How does a binder grip a surface where greasy side chains lie among acids, bases and exposed backbone? Covering the nonpolar parts pays, but every polar group buried along the way needs a partner. That was the problem posed by this site on a Hikeshi-like domain-containing protein from Tulosesus angulatus. Every structure and binding outcome here came from computer prediction, with nothing measured in the lab.

The target: MASSTTTQTAVTDGSLYLAGFSQVDIPHVALILAINGNIGKLAHVKYISESEEWQYEYKTQNIANSLSLTSLHLIHDASKPGAAPIPSKVLDDFCKTIEVPSASETSQSQCGVWMGQVLHGLVDKGIIAAPASGVDALLSDFVTWAKENRKFATRSKYPNIRA

The starting nanobody: QVQLQESGGGVVGPGGSLRLACAFSGRIGDFNVMAWFRQTPGEERDFVAAIRLSNSKSSYGDFVEGRFTITRDNAKNTVNLQMNFLKPEDTADYYCAANNTDYWLDDAEYWGQGTQVTVSS

A model of the two together, with the target as the first chain:
Amino acid sequence: MASSTTTQTAVTDGSLYLAGFSQVDIPHVALILAINGNIGKLAHVKYISESEEWQYEYKTQNIANSLSLTSLHLIHDASKPGAAPIPSKVLDDFCKTIEVPSASETSQSQCGVWMGQVLHGLVDKGIIAAPASGVDALLSDFVTWAKENRKFATRSKYPNIRA
Amino acid sequence: QVQLQESGGGVVGPGGSLRLACAFSGRIGDFNVMAWFRQTPGEERDFVAAIRLSNSKSSYGDFVEGRFTITRDNAKNTVNLQMNFLKPEDTADYYCAANNTDYWLDDAEYWGQGTQVTVSS
């Protein structure tokens, strides 16, 4: 019975989300720390073809007007009483400590492997609460859900959001 | 410096076909995905099709319904959009876009100037 998820029409300011971006194959997985309904901070790894390596990147990301952001899953709700918002620097400093995928690992799924390590670390450090289903199950379910969402967002379409 | 130039737009009757081309120049190795978007006046751009240059896998917007095909032509340094069974609602400015080597995240890094497609009854 997976009835703990709910759909939402907007992000909550300060909350942390798993983010899925459409690609031509499988979704690209990242974290977005929402600043407001339109923008947030993105934490992810990307493969650089020219240098043949993975790089960690932390940057401001459009939520409302992204070309490919289709899917957001709430993993830390800053609106709950007693919940501390995650500071942007805390998120960035932690994520950059997680080893990026090996240069020999060119599979598009490697961003998901890295994300599993990040989520385990965030739980271990107490930065986010452990998901009821466990990190690995949450991530696997999220990727399946993101795959079912639209191929590419338009600027007129807000991403699908669930909790 | 990368530049994108669309061509092949024009006027066609319903059910007709057009082939759009996006020629690109500059450092090709910096690209991984090229795409077509379209825009009607007063609306945001809609996704039409994308192709990953490393493996030629492609994806399409829902409204395409199997009528369009995106391909690359390595000899000509172009990405092409074959549009068949055109409908009046396909009337729009069509834009080519390109991003660096992995994926779309935010906005395309490079946009063409657009080419007009008009499907008149």

Numbering runs sequentially along each chain, not by an antibody scheme. Each design altered the baseline, the best sequence up to that point.

## Design 1: positions 103 and 108

In the binder's CDR3 loop, Tyr103 went to Asn and Ala108 to Met. The tyrosine had lain against target Gln23, His28, His44 and Lys46, while the alanine grazed Leu67. The pair was predicted to be harmless, and the baseline stayed. Asn103 kept Gln23 and His28, perhaps enough at this stage, and Met108 found no steady partner.

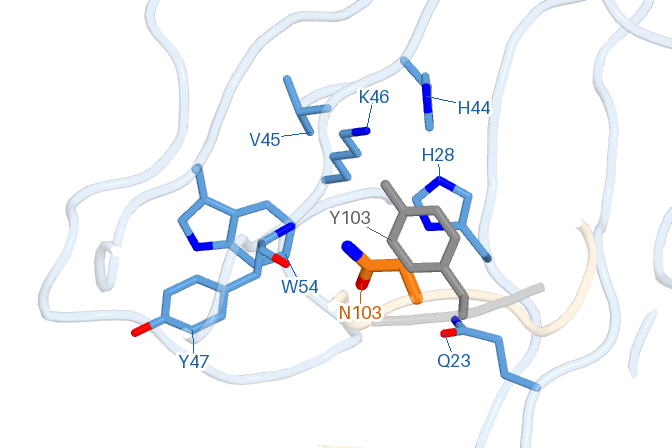
Tyr103 to Asn near target Gln23, His28, His44 and Lys46, with the old side chain gray, the new one orange and target residues blue. Each close-up shows one of several predicted models, with close polar atoms joined by dashes; the discussion ignores those that don't recur across predictions.

## Design 2: positions 101 and 104

Thr101 to Asp came with Trp104 to Asp. The threonine had brushed target Tyr47 and Ile48, and Trp104 had a backbone hydrogen bond to Ser68. The modelled interaction got weaker. No reliable pose emerged, though adding acids to an already acidic loop may have been costly.

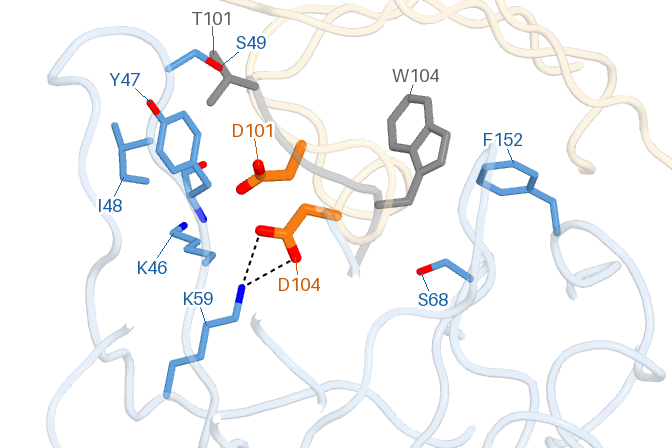
Trp104 to Asp and Thr101 to Asp, with target Tyr47, Ile48, Ser68 and Phe152.

## Design 3: positions 30, 55, 59 and 105

The swaps were Asp30 to Thr in CDR1, Asn55 to Ser and Ser59 to Val in CDR2, and Leu105 to Tyr. The old residues had sat by target Glu50, Asp25, Val24 and Phe21, respectively. A predicted gain made this the baseline. Thr30 met Glu50 without the charge repulsion, Val59 offered Val24 a nonpolar neighbour, and Tyr105 reached His28, His44 and Lys46. Ser55 made no lasting contact. Any of the first three effects could have helped.

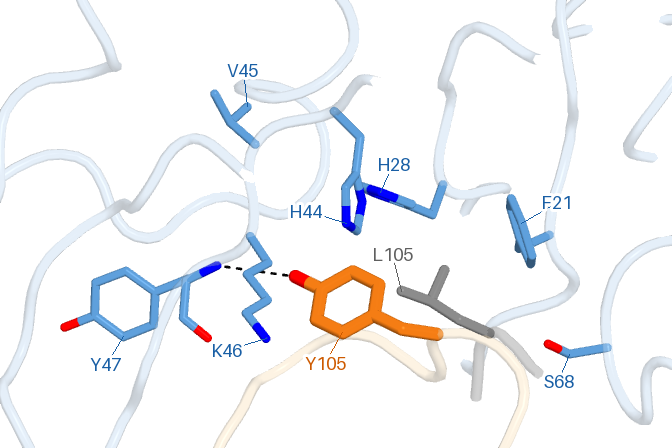
Leu105 to Tyr among target Phe21, His28, His44 and Lys46.

## Design 4: positions 33 and 52

Val33 went to Lys and Arg52 to Phe. Both had touched target Val24, the valine only lightly, and the arginine formed a salt bridge with Asp25. The predicted loss was large. The pose was uncertain, but phenylalanine cannot pair with an acid, and lysine probably suited Val24 poorly.

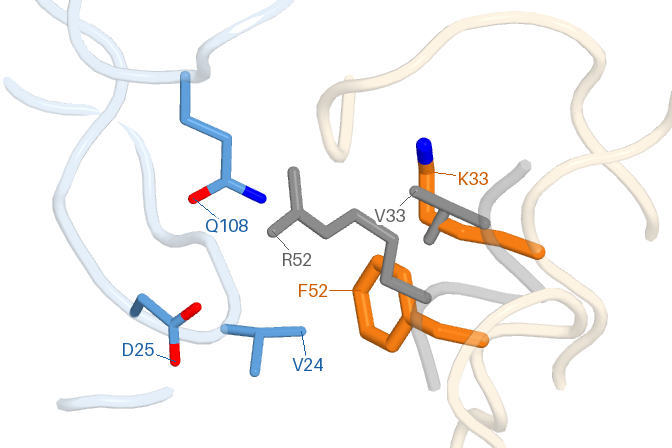
Arg52 to Phe and Val33 to Lys beside target Val24, Asp25 and Gln108.

## Design 5: positions 27 and 52

Arg27 to Gln and Arg52 to Val replaced the salt-bridge partners of target Glu50 and Asp25. The modelled interaction became much weaker. The binder could not be placed with confidence, plausibly because both charge pairs had gone.

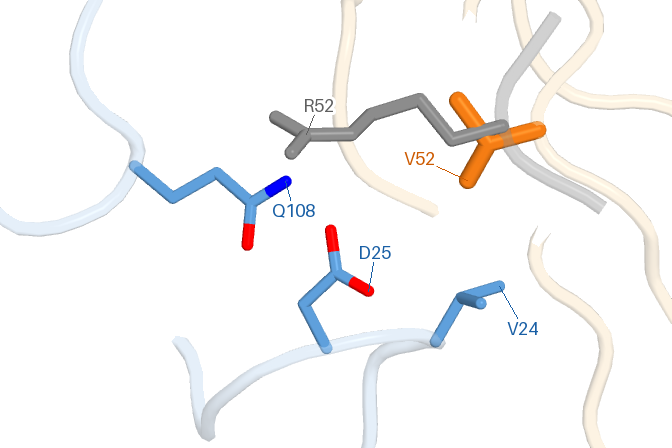
Arg52 to Val near target Val24, Asp25 and Gln108.

## Design 6: positions 58, 59, 100 and 106

This design combined Ser58 to Asp, Val59 to Tyr, Asn100 to Leu and Asp106 to Asn. The first two had been at target Val24, Asn100 skimmed Ser49, and Asp106 hydrogen-bonded to Gln61 and Ser68. The set was predicted to be very harmful. Without a trustworthy pose, the cause remained open.

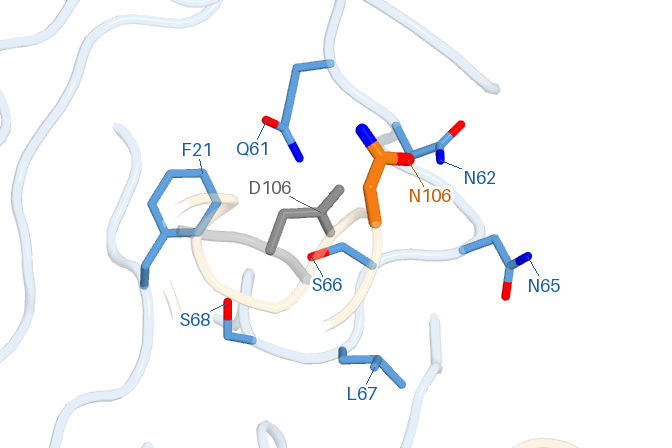
Asp106 to Asn, laid onto the baseline's pose, near target Gln61, Asn62 and Ser68.

## Design 7: positions 33 and 102

Val33 became Ile and Asp102 became Ser. The valine had hardly reached target Val24, and the aspartate hovered near Tyr47 and its neighbours. The modelled interaction got stronger, and both swaps entered the baseline. Ile33 rested on Gln23, Val24 and Phe152, while Ser102 bonded backbone to backbone with Tyr47. Extra nonpolar reach and a small, neutral residue probably allowed a closer fit.

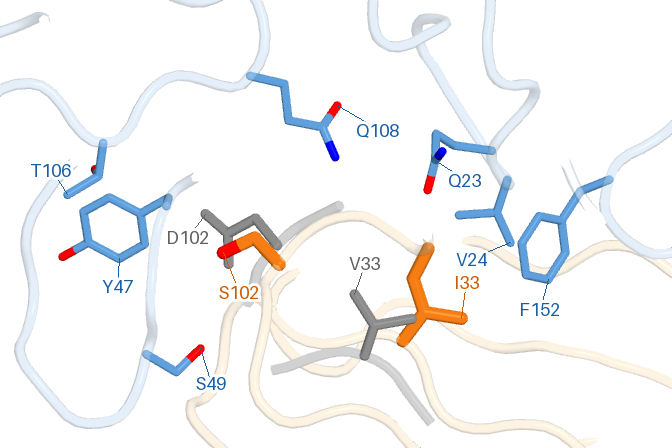
Asp102 to Ser and Val33 to Ile, with target Gln23, Val24, Tyr47 and Phe152.

## Design 8: positions 31, 51, 52 and 103

Here the swaps were Phe31 to Asp, Ile51 to Gln, Arg52 to Asp and Tyr103 to Arg. Phe31 had leaned on target Thr106, Ile51 grazed Val24, Arg52 paired with Asp25, and Tyr103 contacted Gln23, His28, Trp54 and Gln108. The result was a predicted loss. Asp52 and Arg103 both hydrogen-bonded to Gln108, and binder Lys57 took over Asp25. That apparently did not make up for the lost aromatic packing.

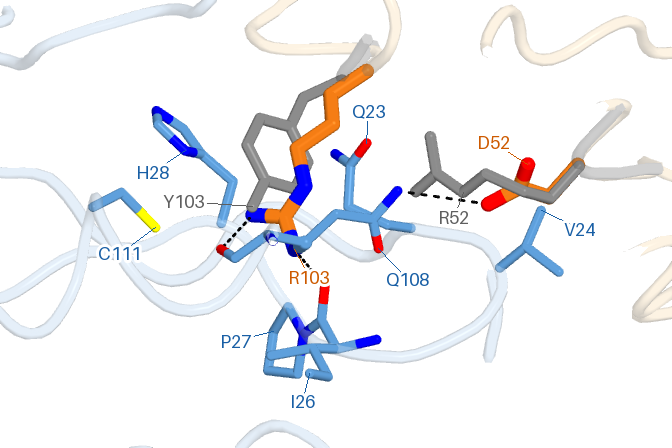
Tyr103 to Arg and Arg52 to Asp, with target Gln23, Val24, His28 and Gln108.

## Design 9: positions 52 and 57

Arg52 to Tyr accompanied Lys57 to Arg, both at residues that had contacted target Asp25. Predicted binding fell sharply. No dependable pose resulted, which suggested that a nearby arginine could not simply stand in for Arg52.

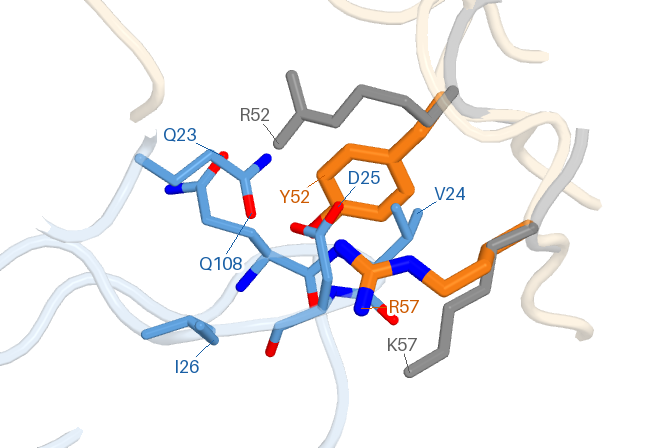
Arg52 to Tyr and Lys57 to Arg, laid onto the baseline's pose, near target Val24, Asp25 and Gln108.

## Design 10: positions 101 and 105

Thr101 went to Ser, and Tyr105 returned to Leu. The threonine had loosely bordered target Tyr47 through Ser49, and the tyrosine covered His28, His44 and Lys46. The pair was predicted to be helpful and became the baseline. Leu105 settled on Phe21, with backbone bonds to Ser66 and Ser68, while Ser101 and binder Tyr103 met Lys46. Smaller side chains may have let the loop seat better.

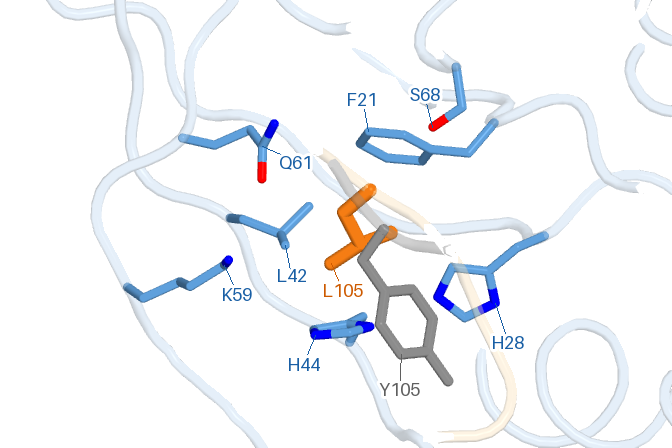
Tyr105 to Leu near target Phe21, His28, His44 and Ser68.

## Design 11: positions 100 and 105

Asn100 to His was paired with Leu105 to Tyr. The asparagine had skirted target Ile48 through Glu50, and the leucine held Phe21, Ser66 and Ser68. A large predicted loss followed. His100 had no stable contact, and Tyr105 turned back to His28, His44 and Lys46, perhaps unseating the loop.

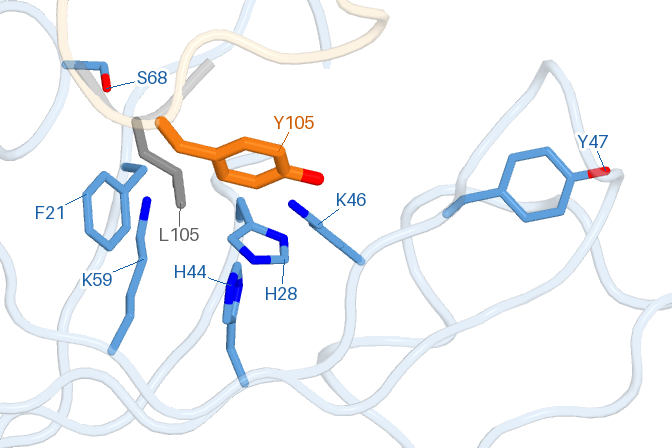
Leu105 to Tyr, with target Phe21, His28, His44 and Lys46.

## Design 12: positions 104 and 105

Trp104 became Leu, and Leu105 became Tyr. The tryptophan had pressed on target Phe152, its backbone bonded to Gln23 and Ser68, while Leu105 lay on Phe21. The modelled interaction weakened greatly. Leu104 kept only Gln23 and Tyr105 bonded to Lys46, so leaving both phenylalanines was a likely cause.

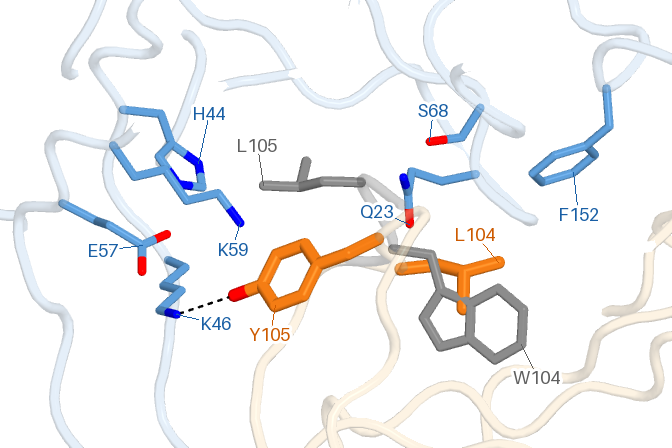
Leu105 to Tyr and Trp104 to Leu, with target Gln23, Lys46, Ser68 and Phe152.

## Design 13: positions 31 and 103

Phe31 went to Leu and Tyr103 to Thr. Phe31 had covered target Thr106, and Tyr103 spanned Gln23, His28, Lys46, Trp54 and Cys111. These swaps were predicted to be strongly harmful. Leu31 lost steady contact and Thr103 retained just His28. Asn had been tolerated at 103 in the starting sequence, so either the ring had since grown more important or Phe31 accounted for much of the loss.

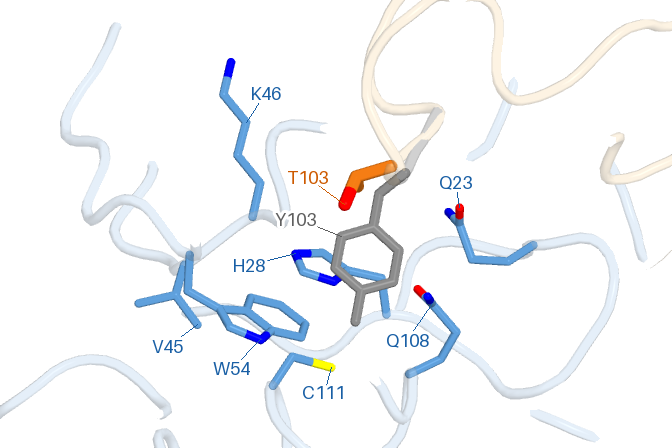
Tyr103 to Thr among target Gln23, His28, Lys46, Trp54 and Cys111.

## Design 14: positions 100 and 104

Asn100 to His came with Trp104 to Leu, at the residues near target Ser49 and on Phe152, respectively. Again the predicted loss was large. His100 hydrogen-bonded to Ser49 and Glu50, but Leu104 left Phe152 and scarcely reached Gln23 or Ser68. The new bonds apparently could not replace the tryptophan's contacts.

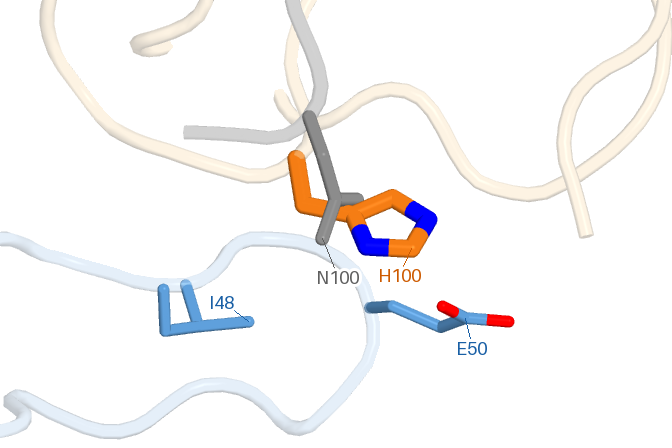
Asn100 to His beside target Ile48 and Glu50.

## Design 15: positions 27, 101, 104 and 106

Arg27, Ser101 and Trp104 each became Phe, and Asp106 became Tyr. Their target partners had included Glu50, Lys46, Phe152 and Gln61, respectively. The modelled interaction was far weaker. Phe27 and Phe101 still touched Glu50 and Lys46, but the salt bridge, the Phe152 packing and the Gln61 hydrogen bond vanished. Ring contacts were probably poor substitutes for polar pairings.

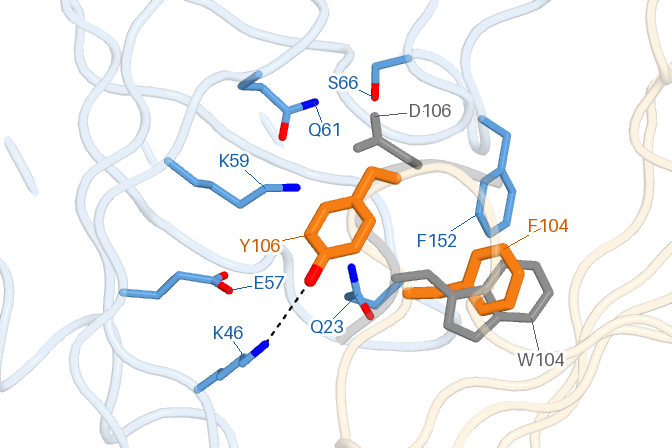
Asp106 to Tyr and Trp104 to Phe, with target Gln23, Gln61 and Phe152.

## Design 16: positions 100 and 105

Asn100, near target Ser49, went to His, and Leu105, on Phe21, went to Glu. The combination was predicted to be harmful. His100 bonded to the Ser49 backbone, and Glu105 formed a salt bridge with Lys59 but sat close to Glu57. That repulsion and the departure from Phe21 may have outweighed the new bonds.

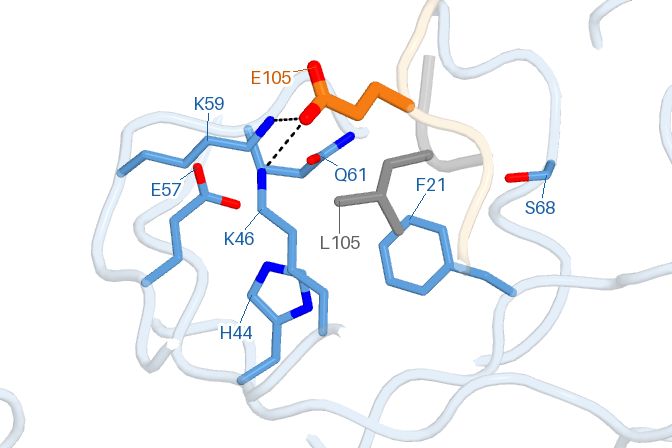
Leu105 to Glu near target Phe21, Glu57 and Lys59.

## Design 17: positions 31 and 106

Phe31 to Asn and Asp106 to His changed the partners of target Thr106 and Gln61. Predicted binding declined. Asn31 bonded to the Thr106 backbone, but His106 only brushed Gln61, and binder Ser101 and Ser102 each lost a contact, suggesting that CDR3 had loosened.

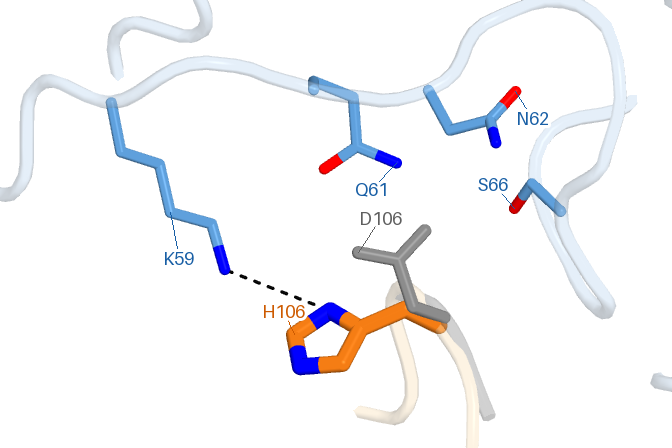
Asp106 to His beside target Lys59, Gln61, Asn62 and Ser66.

## What this target wants

Design 10 was the best overall, with a confidently modelled interface and a large predicted gain over the start. It carried Asp30 to Thr, Val33 to Ile, Asn55 to Ser, Ser59 to Val, Thr101 to Ser and Asp102 to Ser.

Its sequence: QVQLQESGGGVVGPGGSLRLACAFSGRIGTFNIMAWFRQTPGEERDFVAAIRLSSSKSVYGDFVEGRFTITRDNAKNTVNLQMNFLKPEDTADYYCAANNSSYWLDDAEYWGQGTQVTVSS

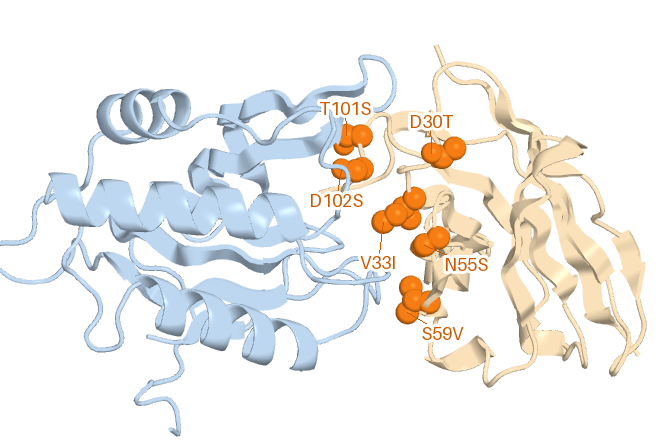
The whole final complex, with the target pale blue, the binder pale orange and side chains that differ from the start as orange spheres.

Swaps always came in groups, so each single-position preference is an inference. In CDR3, the predictions favored small, neutral residues at 101 and 102, beside target Lys46 and the Tyr47 backbone. They favored Tyr103 between target His28 and Trp54, Trp104 on Phe152, Leu105 on Phe21, and Asp106 bonded to Gln61.

Elsewhere, they favored arginines at 27 and 52 for target Glu50 and Asp25, a neutral residue at 30, Phe31 on Thr106, and nonpolar Ile33 and Val59 around Val24. The binder's framework also took part, with Phe47 on target Phe152 and with Asp46 and Asp62 pairing with Arg155 and Lys151.

The predictions argued against replacing Arg52, shrinking Trp104, enlarging Asn100, putting acids near target acids, or trading established nonpolar packing for a new polar bond.